The target is a regulatory protein from an unclassified Geomicrobium, possibly a single domain of it.

Target sequence: MNDKPTNIGFGNIVPGERIISIVHADSAPTKRIVQESKERKMCIDATNGRKTRSIILMDSNHVVLSAIHLRRSAIVLAMNKENI

Starting nanobody binder, numbered sequentially along the chain: QVQLQESGGGLVAAGGSLRLSCAASGNTSNIYEMGWYRQAPGKERELVASIITVGIINYADSVKGRFTISRDNAKNTVYLAMASLKPEDTAVYYCAADESLDLGEFRKNPKDIAYWGQGTQVTVSS

The two are predicted to dock like this:
């Protein structure tokens, strides 16, 4: 089962198998990643204008901004599907 | 310029199923979001479902669990599988496409959406 949906706020559903990682938005390295993604038109804004709380890296190298604190346990399950 | 071509509408009995298709052609490289709106007689056009190239999906509450949106990125084609159809689903269904990466803008501001198809009629008889 590779496509378990993950709700990232405001009705936006992401296929969980396409998520590479989820990180908290307030860490200093994530701010640079977000800015670079915006400059490359690779930043998808799913916050509906609210404060970004989670940053989602997709297997397409897109960065998705969410206003929800996403759980780390969902990240671990998604990454374990890769057998790495 | 982008052209959108809908197909798959028609008349169906309540409880039945239909599958709509929308093919995008032209300069599609910057089309990130595609989706379906519908307009019933005397009502405003409303979002039904949207999907972007990375697979992020949004459904209107009224269709959750009954409708499924999907996208074939190689064909630039979006599909709407409609099941358990009700008379309330009767409307003209419009394909829409936009270049924005802000998902809230597609949902909030249909008047600002860049591209629309001509629409396909779906009629659900009781």
């Amino acid at each position: 089962m590779n496509d378990k949906p993950t709700n990232i706020g405001f009705g936006n559903i992401v296929p969980g198998e396409r998520i590479i990682s989820i990180v908290h938005a307030d860490s200093a390295p994530t701010k640079r990643i977000v800015q670079e993604s915006k400059e490359r038109k690779m930043c998808i804004d799913a916050t509906n204008g609210r404060k970004t709380r989670s940053i989602i890296l997709m297997d397409s190298n897109h960065v998705v901004l969410s206003a929800i604190h996403l759980r780390r346990s969902a990240i671990v399950l998604a990454m374990n599907k890769e057998n790495i | 310029q982008v052209q959108l071509q809908e197909s798959g509408g028609g008349l169906v009995a309540a409880g039945g199923s239909l599958r709509l298709s929308c093919a995008a052609s032209g300069n599609t490289s910057n089309i990130y979001e595609m989706g379906w709106y519908r307009q019933a007689p005397g009502k405003e056009r409303e979002l039904v479902a949207s999907i972007i190239t990375v697979g992020i999906i949004n459904y209107a509450d009224s269709v959750k669990g009954r409708f499924t949106i999907s996208r074939d990125n190689a064909k630039n084609t979006v599909y709407l599988a409609m099941a358990s159809l009700k008379p309330e689903d009767t409307a003209v269904y419009y394909c829409a496409a936009d270049e924005s990466l802000d998902l809230g803008e597609f949902r909030k501001n249909p008047k600002d959406i860049a591209y629309w198809g001509q629409g396909t009629q779906v009629t659900v008889s009781s």

All structures and effects on binding described here are computational predictions, not measurements.

## Trial 1: D102N

The binder mutation D102N, in CDR3, leaves predicted binding about the same and is not kept. D102 rests against target D45, placing like charges close together. Asparagine preserves the contact and removes the charge, but that relief alone brings no clear benefit.

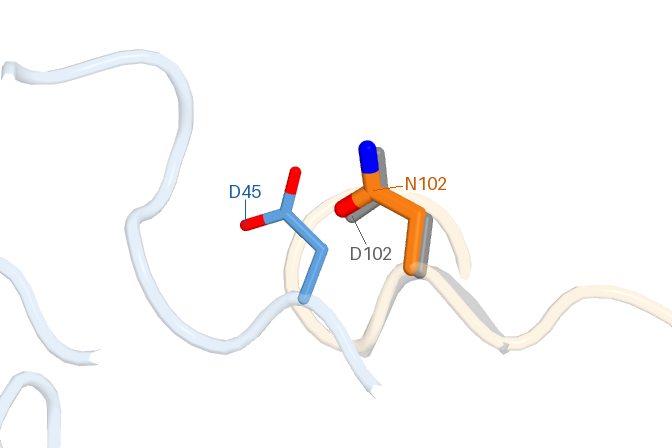
D102N beside target D45, with the old side chain in gray, the new one in orange and target residues in blue. In every panel, a dashed line is a polar contact in that particular model; the text follows the consensus of the predictions, so the two can differ.

## Trial 2: K108V

With K108V in CDR3, predicted binding is weaker, so lysine stays. K108 only grazes N48 in a target loop, and the valine variant cannot be placed reliably on the target. A long, positively charged side chain may suit this position, although so slight a contact explains little.

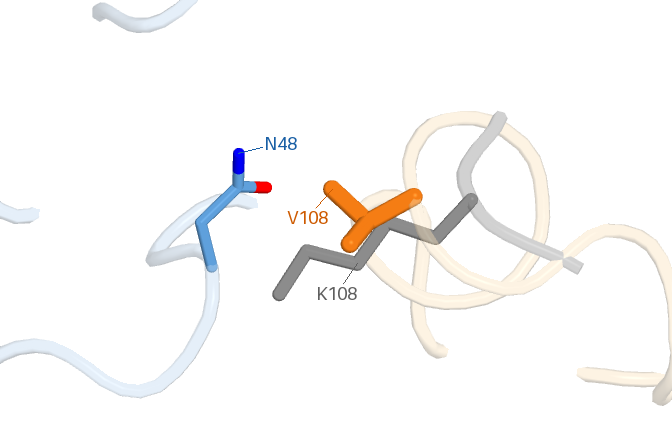
K108V shown with target N48.

## Trial 3: I57T

I57T in CDR2 is predicted to boost binding and gives a new best design. Both residues form a main-chain hydrogen bond with I13 on a target strand. Threonine keeps the β-branched shape that suits strand pairing while adding polarity, but the unchanged contact does not explain the gain.

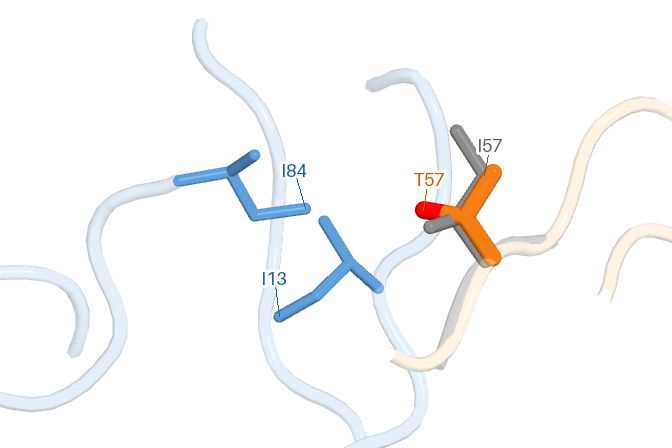
I57T shown with target I13 and I84.

## Trial 4: R107A

Predicted binding is much weaker with R107A in CDR3, and the mutation is dropped. In the best design so far, R107 lightly touches target F10 and N12, whereas alanine makes no consistent contact. Binder N58 also loses its hydrogen bond to the backbone of target G11, and binder D102 loses contact with target D45. The cost may therefore come from shifts elsewhere in the interface.

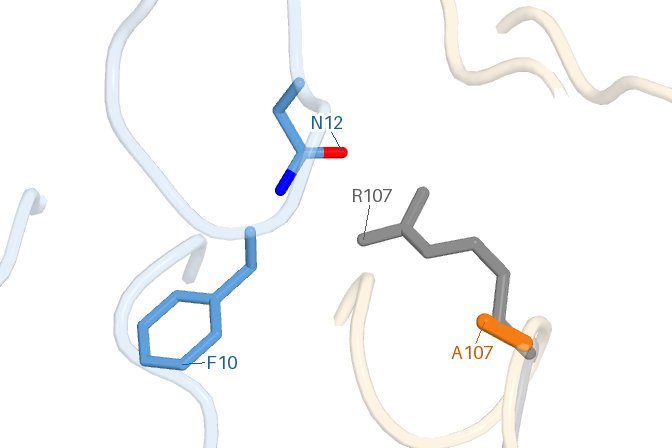
R107A shown with target F10 and N12.

## Trial 5: I52T and D102N

Together, I52T in CDR2 and D102N in CDR3 make predicted binding stronger, and both are carried forward. Threonine gives up the contact that I52 made with target I44, while binder I56 gains contact with that residue. N102 stays against target D45 without the charge repulsion.

D102N alone made little difference in an earlier background, and I52T is not tested alone. The gain could reflect repacking around I44, charge relief, or their combination.

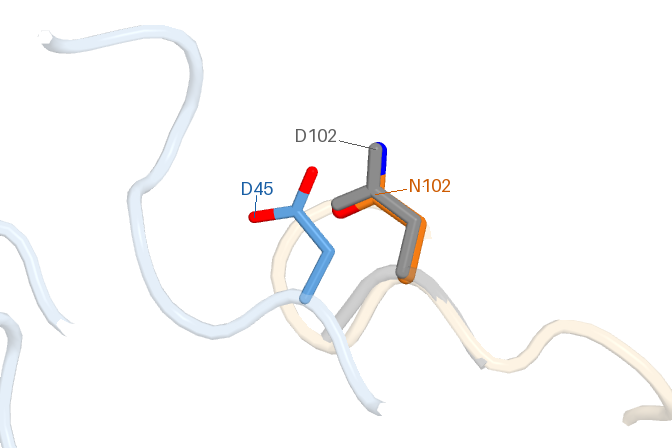
D102N, one of this trial's two mutations, shown with target D45.

## Trial 6: K108R

K108R has little effect on predicted binding and is not adopted. Where lysine only brushed target N48, arginine lies against it and forms a hydrogen bond. Meanwhile, binder V54 loses contact with target I44, which may offset the new bond. Either long, basic residue appears acceptable here.

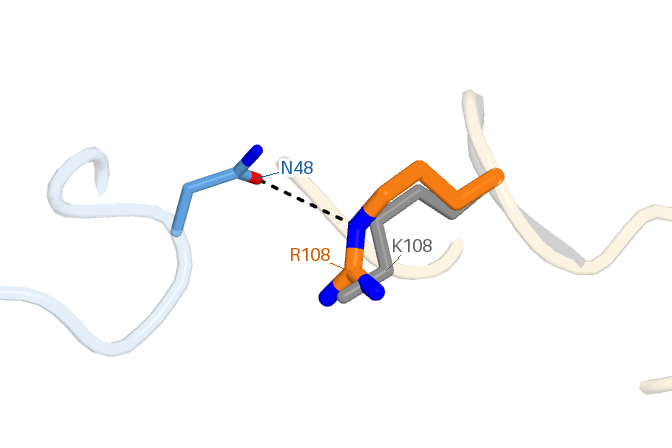
K108R shown with target N48.

## Trial 7: L103K

L103K in CDR3 is predicted to diminish binding sharply, so leucine is retained. L103 sits against target I44 and A46 and makes a main-chain hydrogen bond with D45. Lysine preserves all of these contacts, so the likely problem is chemical: it brings a charge to a nonpolar patch, where shedding water is costly.

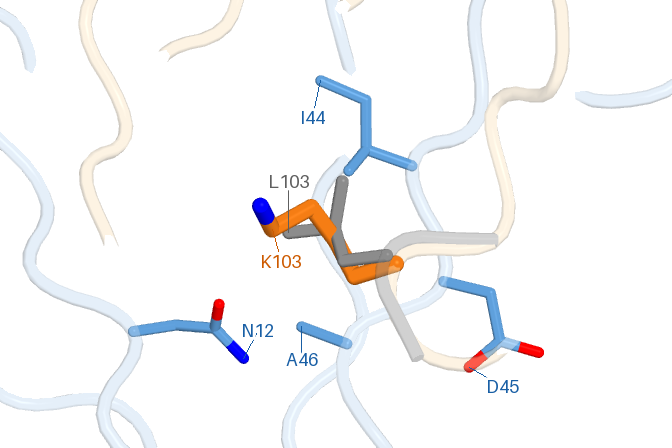
L103K shown with target N12, I44, D45 and A46.

## Trial 8: I56L

Changing the binder's CDR2 with I56L makes predicted binding much weaker, and isoleucine stays. I56 fits against target N12, V14, I44 and V64, bridging several strands. Leucine keeps V14 and V64 but loses N12 and I44. Because these side chains are isomers, the result suggests that branching matters here as well as hydrophobicity.

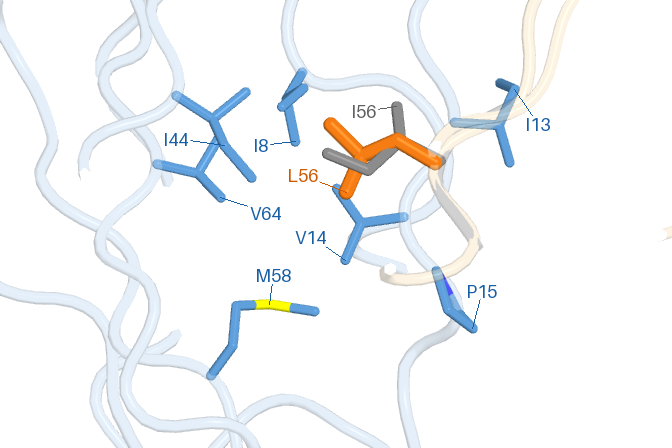
I56L among target residues including V14, I44, M58 and V64.

## Trial 9: G55S

Predicted binding is essentially unchanged by G55S in CDR2, which is set aside. Glycine makes only glancing contact with target I13, P15 and R18. Serine rests on P15 and hydrogen-bonds to R18, but binder V54 loses its contact with target I44. A small polar side chain seems to fit without offering a net advantage.

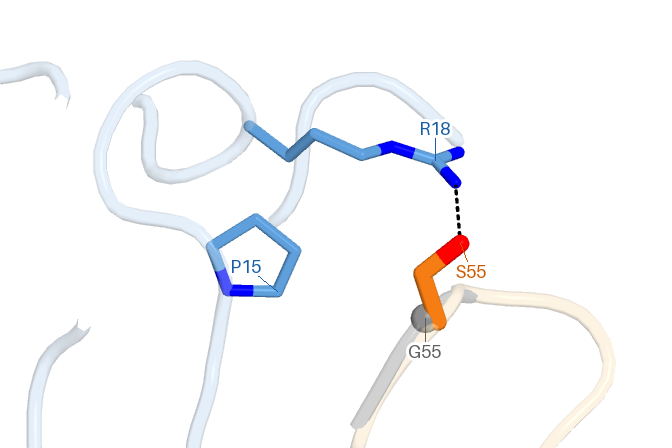
G55S shown with target P15 and R18.

## Trial 10: L101M

L101M in CDR3 leaves predicted binding at about the same level, and leucine remains. L101 lies against target K41 and I44 and forms a main-chain hydrogen bond with D45. Flexible methionine keeps these interactions and also reaches target M42 and C43, while binder V54 again loses target I44. The wider contact yields no overall gain.

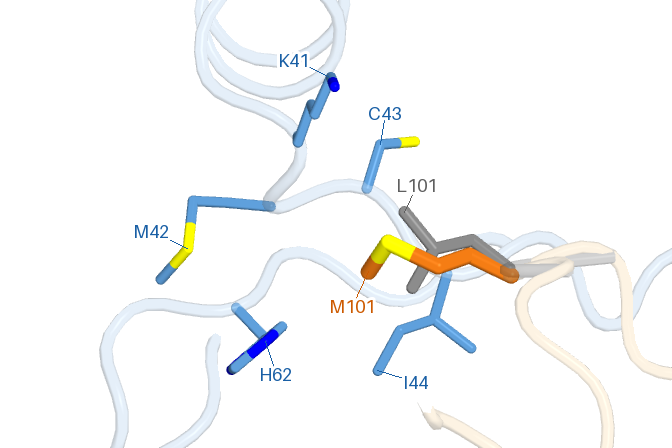
L101M shown with target K41, M42, C43, I44 and H62.

## Trial 11: L103F

With L103F, predicted binding is far weaker, and the mutation is discarded. Phenylalanine retains leucine's contact with target I44 and the main-chain bond to D45, but no longer meets A46. Taken with L103K, this suggests that the site needs both nonpolar character and a suitable shape, which a broad, rigid ring may lack.

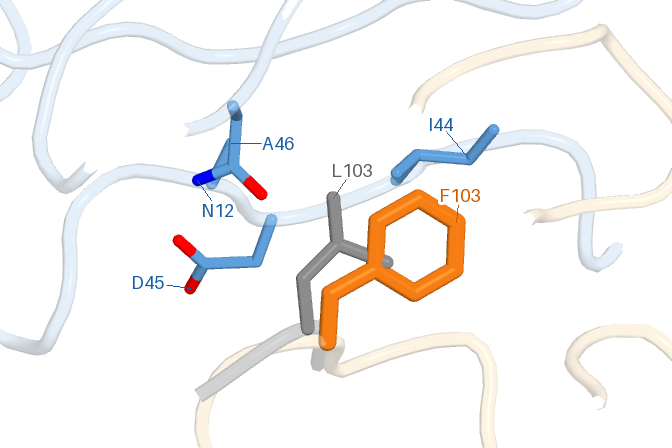
L103F shown with target N12, I44, D45 and A46.

## Trial 12: N102Q

N102Q is predicted to diminish binding, so the best design so far keeps asparagine. Both amides lie against target D45, and the contacts do not account for the difference. Glutamine's extra methylene may fit less well, since the shorter aspartate and asparagine performed alike in trial 1.

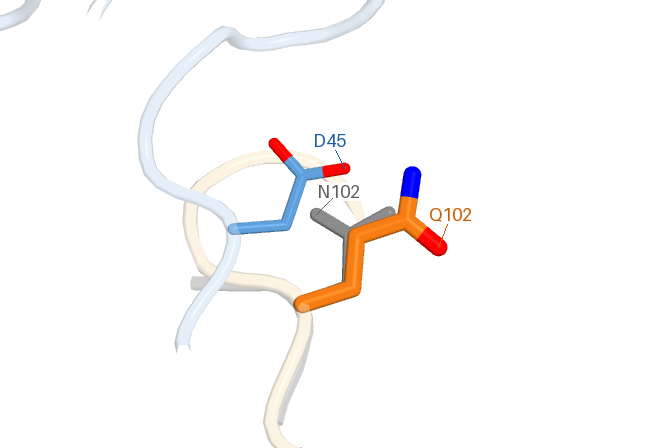
N102Q shown with target D45.

## Trial 13: N58D

N58D in CDR2 makes predicted binding much weaker and is not retained. N58 nestles against target G11 and hydrogen-bonds to N12 and to the backbone of F10 and G11. The aspartate variant has no dependable modelled position, so its contacts are uncertain. Aspartate lacks the amide's hydrogen-bond donor and adds a negative charge, which would plausibly disrupt this network.

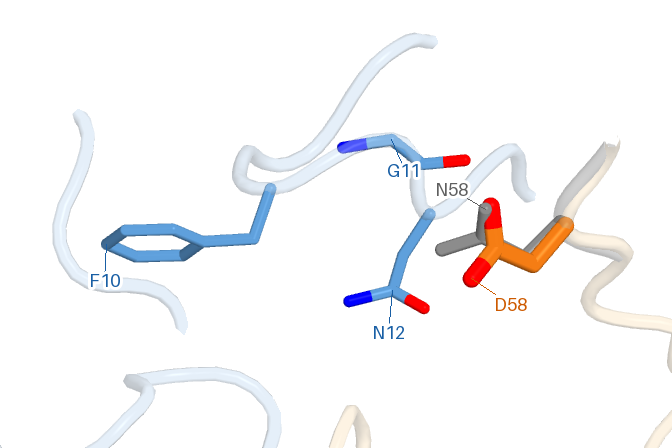
N58D, overlaid on the earlier design's pose, with target F10, G11 and N12.

## Trial 14: T57V and R107L

Combining T57V and R107L produces no clear change in predicted binding, and neither is kept. Valine maintains the main-chain bond to target I13 and adds nonpolar contact with it. R107 was only brushing target N12, and leucine similarly skims F10 and N12. Binder K108 also gains a hydrogen bond to target N48. The individual effects cannot be separated, but arginine at 107 appears replaceable in this combination.

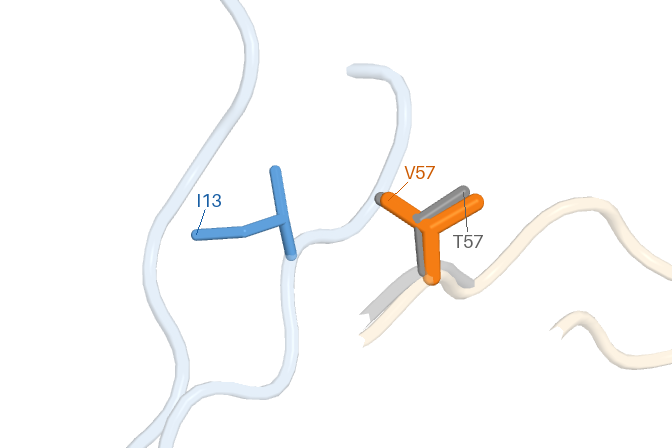
T57V, one of this trial's two mutations, shown with target I13.

## Trial 15: L103D

Predicted binding is far weaker with L103D, and leucine is again retained. The variant cannot be positioned with confidence. Aspartate would put a short, charged side chain where leucine covers target I44 and A46, close to the negative charge of D45. This fits the preference for an aliphatic residue inferred from lysine and phenylalanine.

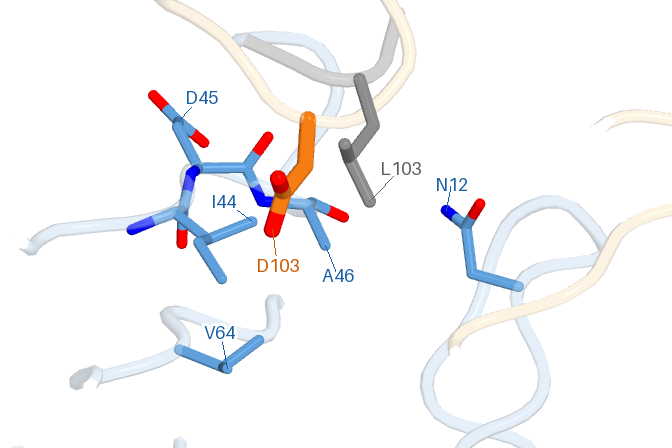
L103D, overlaid on the earlier design's pose, with target N12, I44, D45, A46 and V64.

## Trial 16: G55K and L101Y

The pair G55K and L101Y is predicted to diminish binding greatly and is dropped. How this variant sits on the target is uncertain. Lysine would add bulk and positive charge where glycine approaches target P15 and R18. Tyrosine would place a large ring where leucine meets target K41 and I44. Either could be responsible, as neither is tested alone.

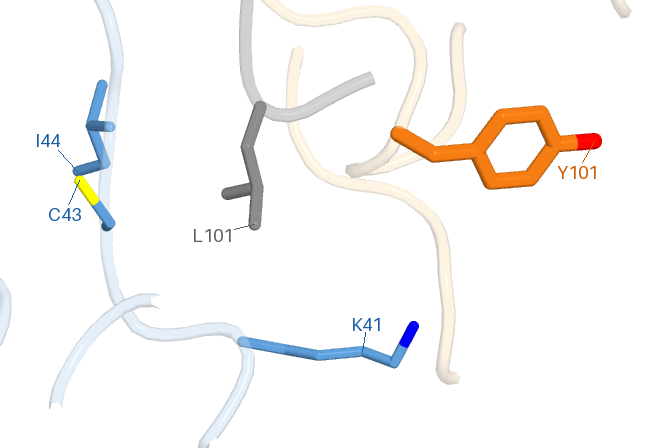
L101Y, overlaid on the earlier design's pose, with target K41, C43 and I44.

## Trial 17: T57I and R107S

T57I with R107S leaves predicted binding roughly level, and the best design so far stands. Isoleucine keeps the main-chain bond to target I13, while serine loses arginine's light touch on target N12. Elsewhere, binder V54 loses target I44, binder I56 loses target N12, and binder N58 loses its bond to the target G11 backbone.

The contacts do not explain this tolerance, given trials 3 and 4. The effects at 57 and 107 may depend on the surrounding sequence.

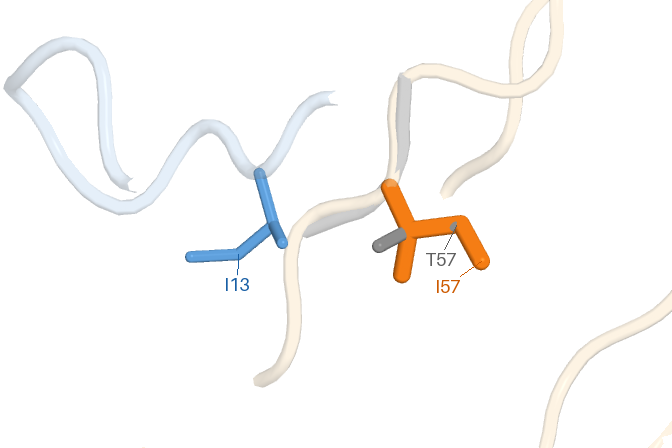
T57I, one of this trial's two mutations, shown with target I13.

## Trial 18: I56Q

I56Q makes predicted binding much weaker, so isoleucine is kept. No reliable placement emerges for the variant. Glutamine would bring a polar amide to the largely hydrophobic surface of target V14, I44 and V64. Like leucine, it also lacks the β-branch that seems to help isoleucine fit.

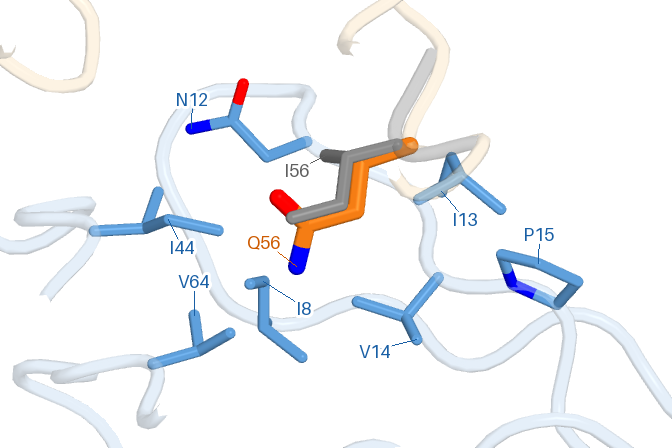
I56Q, overlaid on the earlier design's pose, with target residues including N12, V14, I44 and V64.

## Trial 19: Y32F

Y32F in CDR1 is predicted to boost binding and is carried forward. Tyrosine has no persistent contact with the target, whereas phenylalanine settles against target I44. Binder L101 trades target K41 for M42, and binder V54 loses target I44. Removing the hydroxyl probably lets the ring join the hydrophobic cluster around I44.

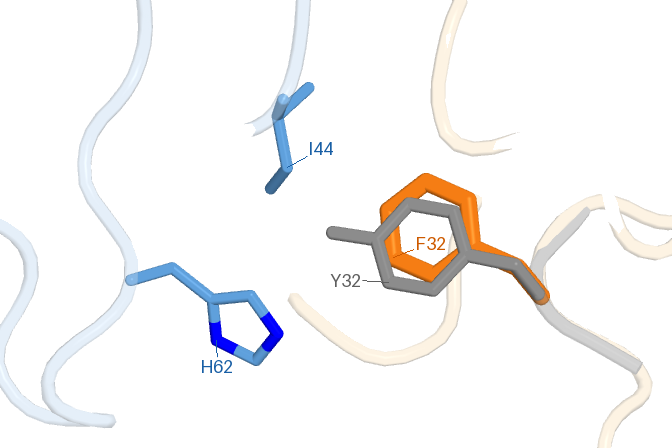
Y32F shown with target I44 and H62.

## The best design overall

The best design carries Y32F, I52T, I57T and D102N. Its predicted binding is much stronger than that of the starting nanobody, and its interface is modelled with confidence.

Final sequence: QVQLQESGGGLVAAGGSLRLSCAASGNTSNIFEMGWYRQAPGKERELVASITTVGITNYADSVKGRFTISRDNAKNTVYLAMASLKPEDTAVYYCAADESLNLGEFRKNPKDIAYWGQGTQVTVSS

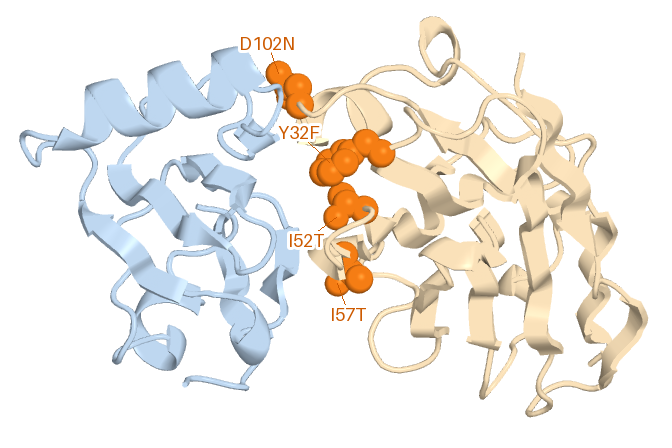
The final complex, with the target in pale blue, the binder in pale orange and side chains that differ from the start as orange spheres.

## What the predictions favor

The predictions favor well-fitted nonpolar side chains around target I44, which binder F32, I56, L101 and L103 all contact. Position 56 prefers isoleucine, which also covers target V14 and V64, over leucine or glutamine. Position 103 prefers leucine over lysine, aspartate or phenylalanine. Position 101 accepts leucine or methionine, and position 32 does better with phenylalanine than with tyrosine.

Hydrogen bonds frame this core. The binder backbone pairs with target I13 at position 57 and with target D45 at 101 and 103. The backbone of binder V54 bonds to target R18, while its side chain meets M58 and H62. Position 58 favors asparagine over aspartate for bonding to target F10, G11 and N12. Binder R107 also bonds to F10 and N12 in the final model, although leucine and serine are tolerated alongside changes at 57.

Threonine is favored at 57, subject to context, and threonine at 52 is supported only together with asparagine at 102. Glycine or serine suits 55, and lysine or arginine suits 108. Beyond the core substitutions above, the predictions argue against glutamine at 102, alanine at 107, valine at 108, and lysine at 55 combined with tyrosine at 101. Extra contacts at the margins do not by themselves strengthen predicted binding.